Minibinder design against Pseudomonas aeruginosa PA0423

A histidine on a helix, contacted by several aromatic side chains of the starting binder, marks this site on UPF0312 protein PA0423 from Pseudomonas aeruginosa. The binder is a 70-residue miniprotein. All structures and changes in binding described here come from computation, and none has been measured.

Target sequence: ADYKIDKEGQHAFIEFRIKHLGYSWLYGRFNDFDGSFTFDEKNPSADKVKVTINTNSVDTNHAERDKHLRSGDFLNVSKNPTATFESTEVKANGDSADITGNLTLNGVTKPVTIKAKLIGQGDDPWGGYRAGFEGSATLKLKDFGIKMDLGPASQEVELLLSVEGIRQ

Starting binder: SKLRAKAILKPLSGSNRPNAIAFIYEGEDGEFYWVKLKLPNGEADILYYKTIDAFVEEFSKRYEVTLERL

That histidine is target His68, and binder Phe32, Trp34, Ile46 and Tyr48 gather around it. The target also offers charged side chains (Lys67, Asp73, Asp149) and nonpolar ones (Leu21, Met148, Leu150), which the binder faces with its third and fourth strands and nearby loops. Every mutation is in the binder, and each variant is built on and compared with the reference, the best design so far.

Variant 1. F32W and N41W change two loop residues: Phe32 rests against target Lys67 and His68, while Asn41 grazes target Tyr23. The pair is predicted to boost binding and becomes the reference. Trp32 keeps the same partners, and Trp41 lies against target Tyr23 and hydrogen-bonds to the backbone of target Leu21. Binder Trp34 gains a hydrogen bond to target Asp73, though binder Glu31 loses its salt bridge. Extra buried surface may help, but neither mutation is tested alone.

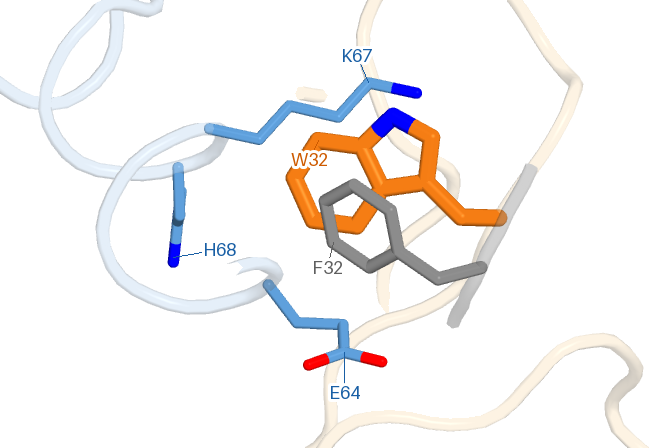
F32W, with the old side chain in gray, the new one in orange, and target Glu64, Lys67 and His68 in blue. These views use one predicted model apiece and draw its polar contacts as dashes; the text follows the consensus of the predictions, so the two can differ.

Variant 2. G27D, W32F and K36H come together. In the loop, Gly27 has no lasting contact and Trp32 touches target Lys67 and His68; on strand 3, Lys36 hydrogen-bonds to the backbone of target Asp149. Predicted binding is stronger, and all three are carried forward. Binder Asp27 and Glu31 form salt bridges with target Lys67, as binder Lys38 does with target Asp149. His36 keeps the backbone bond and adds packing against target Met148 and Asp149. Better charge pairing is a plausible reason.

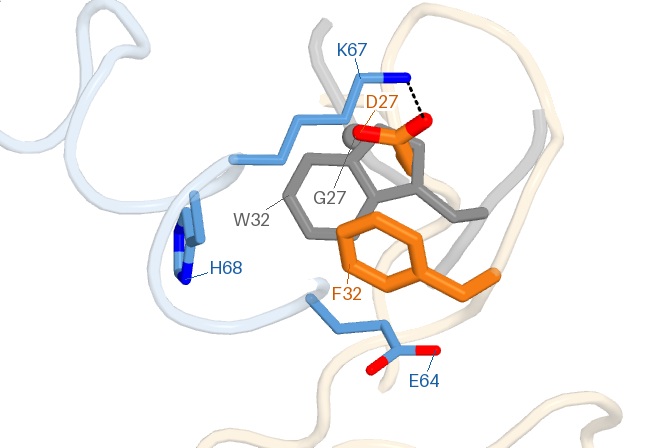
W32F and G27D beside target Glu64, Lys67 and His68.

Variant 3. E31D shortens a loop acid paired with target Lys67, and P40A replaces a loop proline with no stable target contact. Predicted binding is essentially unchanged, so the reference stays. Asp31 still makes the salt bridge, suggesting that either acid can reach the lysine. Binder Lys38 loses its bridge to target Asp149 at no evident net cost.

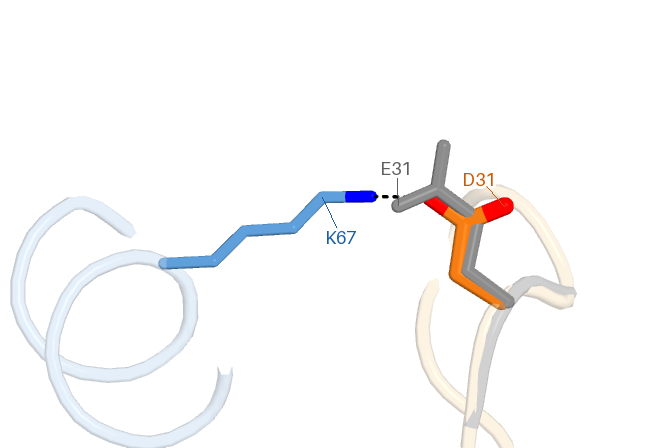
E31D next to target Lys67.

Variant 4. E43D and Y48K alter strand 4. Glu43 lies against target Leu21 and Pro152, while Tyr48 sits among target His62, Glu64, Arg65 and His68, hydrogen-bonding to the last. The variant underperforms severely in silico. It cannot be placed reliably on the target, so its contacts are unknown. A flexible lysine is probably a poor substitute for the tyrosine ring, although the shorter acid may also contribute.

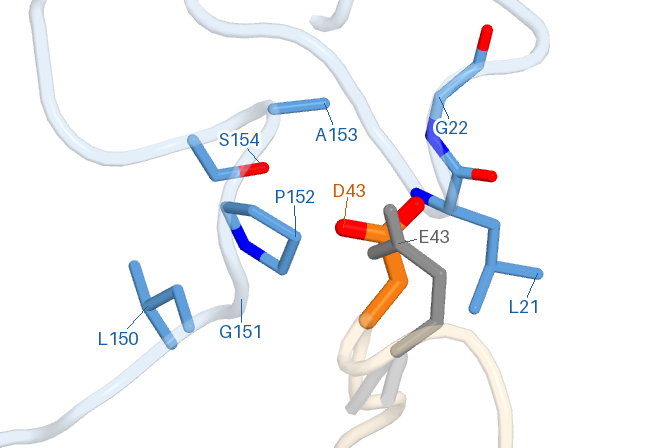
E43D near target Leu21, Gly22 and the stretch from Leu150 to Ser154.

Variant 5. E43K, A44V and I46N also fall on strand 4. Glu43 contacts target Leu21 and Pro152, Ala44 target Asp149 and Leu150, and Ile46 target His68, Met148 and Leu150. The combination is computed to be highly unfavorable. Asn46 only brushes target Leu150, Lys43 shifts toward target Tyr23, and binder His36 and Lys38 let go of target Asp149. A polar amide facing a nonpolar patch is one likely cause.

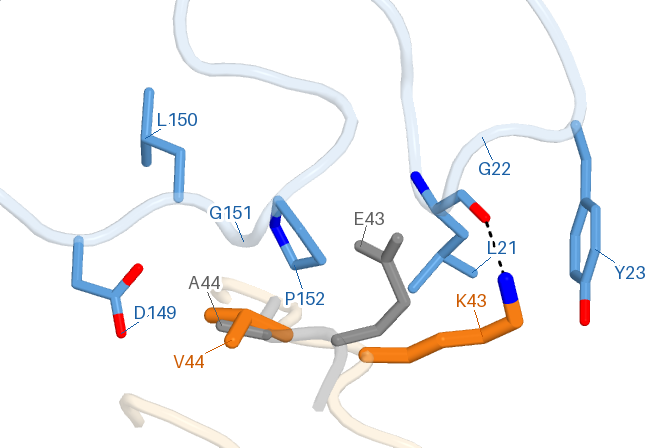
A44V and E43K with target Leu21, Tyr23, Asp149, Leu150 and Pro152.

Variant 6. E31D is paired with W41N. Glu31 bridges to target Lys67, and Trp41 only skims target Tyr23 in the current reference. The variant performs on a par with the reference in silico and is not kept. Asp31 holds the bridge, while Asn41 makes no persistent contact. The tryptophan seems to add little in this background.

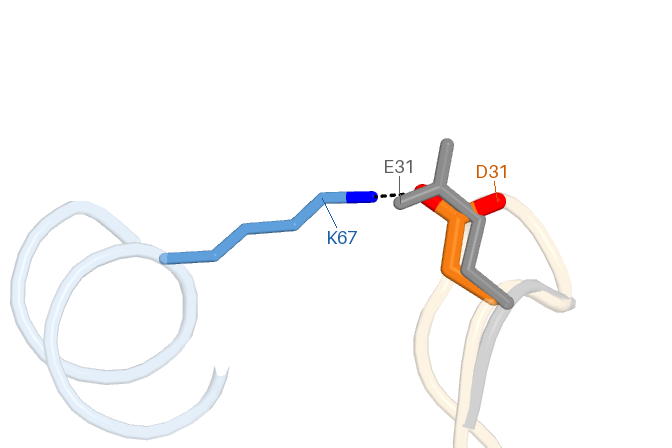
E31D and the side chain of target Lys67.

Variant 7. D27S and E31D change acids paired with target Lys67, and I46L changes the residue against target His68, Met148 and Leu150. The computed effect is about neutral, leaving the reference in place. Ser27 loses the lysine, Asp31 retains it, and Leu46 touches target Phe74, Met148 and Leu150. Leucine appears to preserve the nonpolar fit. New hydrogen bonds from binder Ser1 and Glu28 may offset the lost bridge.

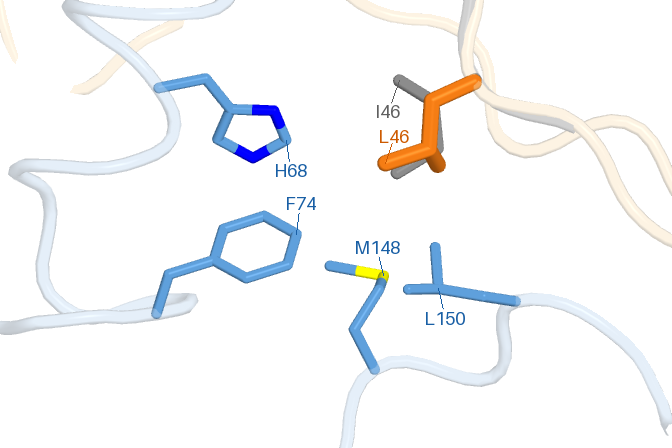
I46L among target His68, Phe74, Met148 and Leu150.

Variant 8. H36K and I46R replace the histidine against target Met148 and Asp149 and the isoleucine against target His68, Met148 and Leu150. Together they are predicted to diminish binding greatly, and no dependable model of the complex emerges. Earlier designs accommodate Lys36, so suspicion falls mainly on Arg46, which would bring a charge into a largely hydrophobic patch.

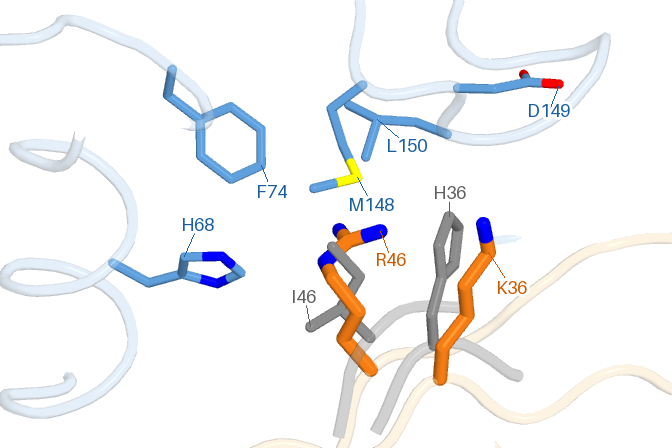
I46R and H36K with target His68, Phe74, Met148, Asp149 and Leu150.

Variant 9. D27S, W34Y and T66E are combined. Asp27 pairs with target Lys67, Trp34 on strand 3 spans target His68 and Met148, and Thr66 on strand 5 has no regular partner. Predicted binding is weaker. Tyr34 keeps target His68 and hydrogen-bonds to target Asp73 but no longer reaches the methionine. The salt bridges from binder positions 27 and 31 also disappear. The smaller ring, the lost charge pairing or both could be responsible.

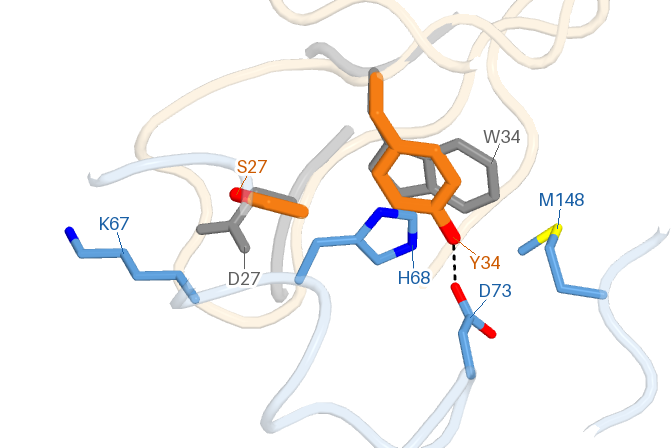
W34Y and D27S near target Lys67, His68, Asp73 and Met148.

Variant 10. D27Q, A44K and Y48Q affect the acid at target Lys67, the alanine against target Asp149 and Leu150, and the tyrosine bonded to target His68. The result is computed to be strongly unfavorable, with no trustworthy bound arrangement. Losing the tyrosine ring is a plausible cause, as in variant 4, but crowding at position 44 and removal of the acid cannot be separated from it.

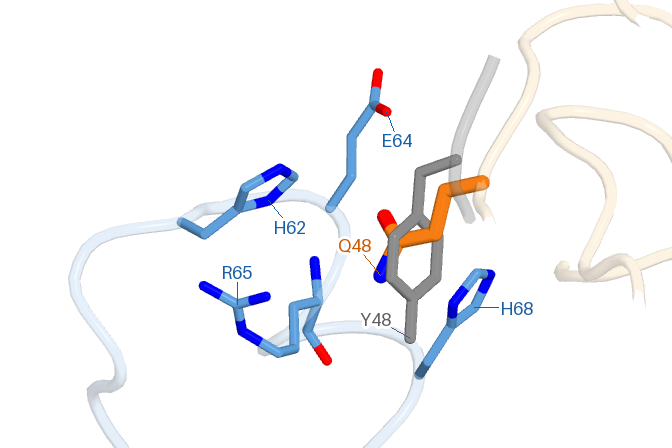
Y48Q among target His62, Glu64, Arg65 and His68.

Variant 11. F32K, W34N and E43W redistribute the binder's aromatic residues. Phe32 touches target Glu64 and Lys67, Trp34 target His68 and Met148, and Glu43 target Leu21 and Pro152. This variant underperforms by a wide margin in silico, and its position on the target is uncertain. Removing the rings probably strips packing from the target helix, while Lys32 would approach a like charge on target Lys67.

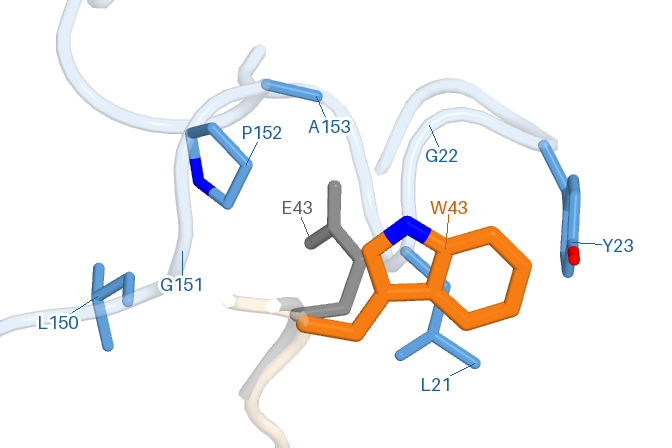
E43W between target Leu21 to Tyr23 and target Leu150 to Ala153.

Variant 12. S1K and G42F enlarge two peripheral residues: N-terminal Ser1 lightly touches target Asp73, and Gly42 on strand 4 grazes target Gly151 and Pro152. The mutations are predicted to diminish binding. Lys1 does form a salt bridge with the aspartate, but Phe42 gains no real packing and binder Glu43 loses target Leu21. Replacing the glycine may disturb the strand, although the contacts do not settle this.

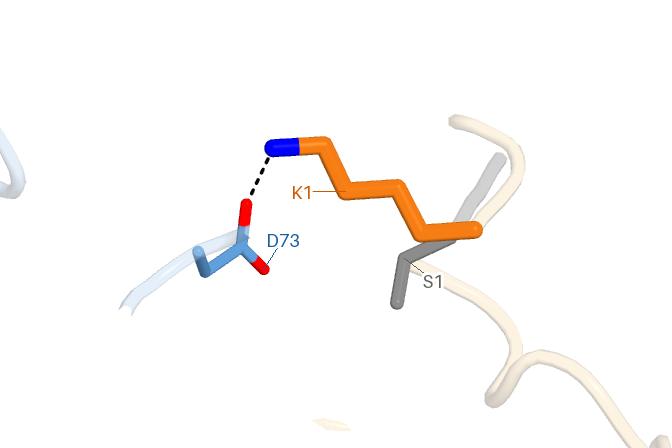
S1K beside target Asp73.

Variant 13. F23T changes a strand 2 residue with no sustained target contact, and E31D shortens the acid paired with target Lys67. The variant outperforms the reference in silico and replaces it. Thr23 stays off the interface and Asp31 keeps the bridge. Binder Ser1 gains a hydrogen bond to target Asp73, and binder Glu43 one to the backbone of target Ala153. Earlier variants with E31D are neutral, which hints at an indirect effect of F23T without isolating it.

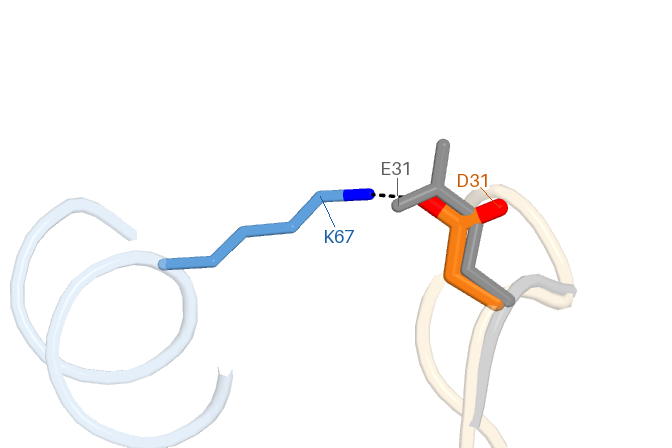
E31D shown with target Lys67.

Variant 14. H36I and A44Y both border target Asp149: His36 hydrogen-bonds to its backbone, and Ala44 nestles against it and target Leu150. Predicted binding is much weaker. Ile36 touches target Met148, but its side chain cannot make the hydrogen bond, and Tyr44 extends to target Gly151. Binder Lys38 loses its salt bridge, and binder Trp34 leaves the methionine. Lost polar contacts and added bulk may both unsettle the fit to this target loop.

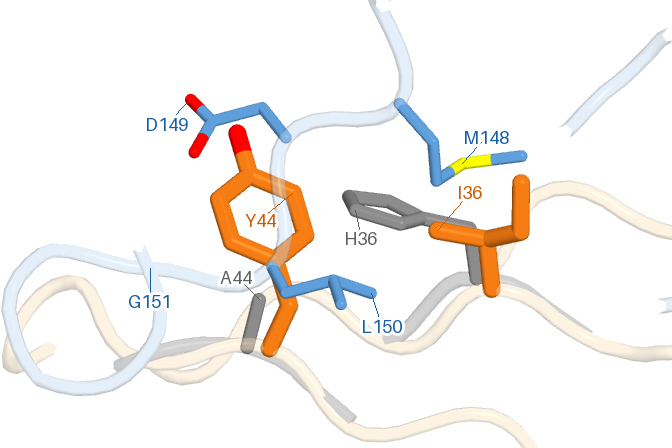
A44Y and H36I along target Met148, Asp149, Leu150 and Gly151.

Variant 15. S1N and D29Q introduce amides at loop positions. Ser1 hydrogen-bonds to target Asp73, and Asp29 forms a salt bridge with target Lys67 in the current reference. The pair is computed to be unfavorable. Asn1 preserves its hydrogen bond, whereas Gln29 offers the lysine a hydrogen bond in place of an ion pair. The missing charge is the likelier explanation.

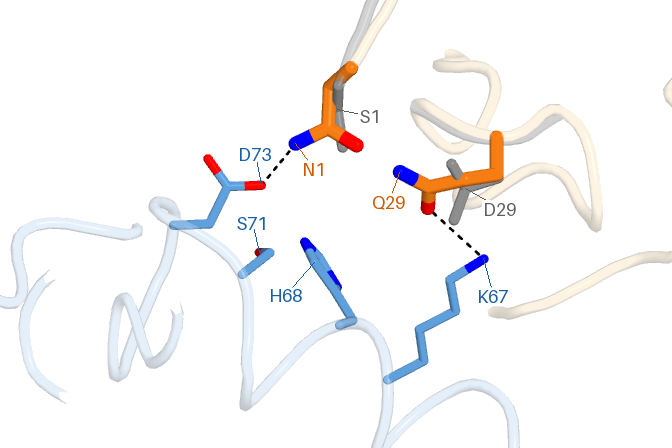
S1N and D29Q with target Lys67, His68, Ser71 and Asp73.

Variant 16. I46F and Y48R change strand 4 residues that share target His68. Ile46 also meets target Met148 and Leu150, and Tyr48 target His62, Glu64 and Arg65. These mutations are predicted to diminish binding sharply, and the complex is too uncertain for contacts to be assigned. Arginine would put a positive charge near target Arg65, and phenylalanine may be too large for the space isoleucine fills.

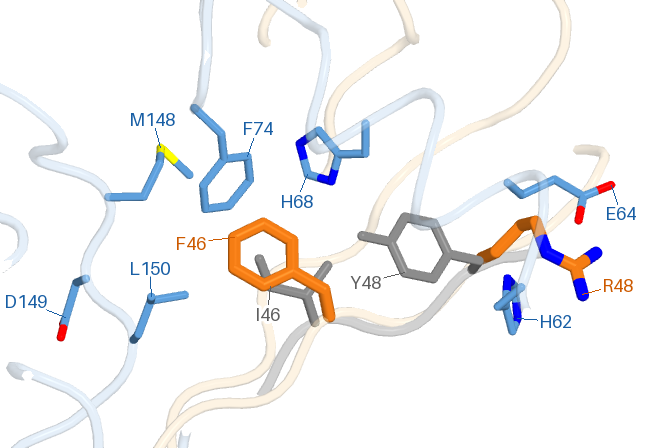
I46F and Y48R near target His62, Glu64, His68, Phe74, Met148 and Leu150.

Variant 17. E43I, I46F and Y48I make strand 4 more hydrophobic. Glu43 touches target Leu21 and the Gly151 to Ala153 stretch, Ile46 target His68, Met148 and Leu150, and Tyr48 the target helix. Predicted binding is far weaker, with no credible placement of the binder. Hydrophobicity alone apparently cannot make up for the shapes and hydrogen bonds of the original side chains.

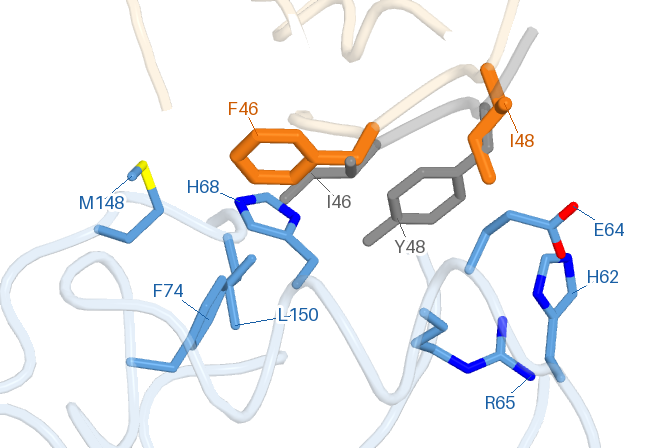
I46F and Y48I with target His62, Arg65, His68, Phe74, Met148 and Leu150.

The best design overall is variant 13, which carries F23T, G27D, E31D, K36H and N41W. Its predicted binding is far stronger than that of the starting binder, and its interface is modelled with confidence.

Final binder: SKLRAKAILKPLSGSNRPNAIATIYEDEDGDFYWVHLKLPWGEADILYYKTIDAFVEEFSKRYEVTLERL

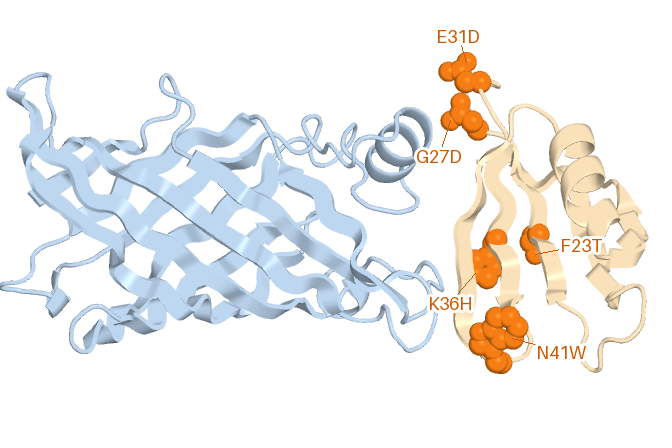
The final complex, with the target in pale blue, the binder in pale orange and side chains that differ from the start as orange spheres.

Against this target, the predictions favor a binder that surrounds target His68 with a tyrosine at position 48, an aliphatic residue at 46 (isoleucine, or apparently leucine) and a tryptophan at 34, the last two also covering target Met148. An aromatic ring at binder position 32 and acids at 27, 29 and 31 suit target Lys67. Toward target Asp149, the favored binder has a hydrogen-bonding histidine at 36 and a small alanine at 44. Binder Glu43 and Asp45 extend the interface to target Leu21 and His20, although Asp45 is never varied.

The predictions disfavor variants that replace binder Tyr48 or Glu43, put a polar, charged or aromatic residue at 46, enlarge Ala44 or shrink Trp34. Each of these changes is tested only alongside others, so they are patterns to avoid whose individual costs remain uncertain.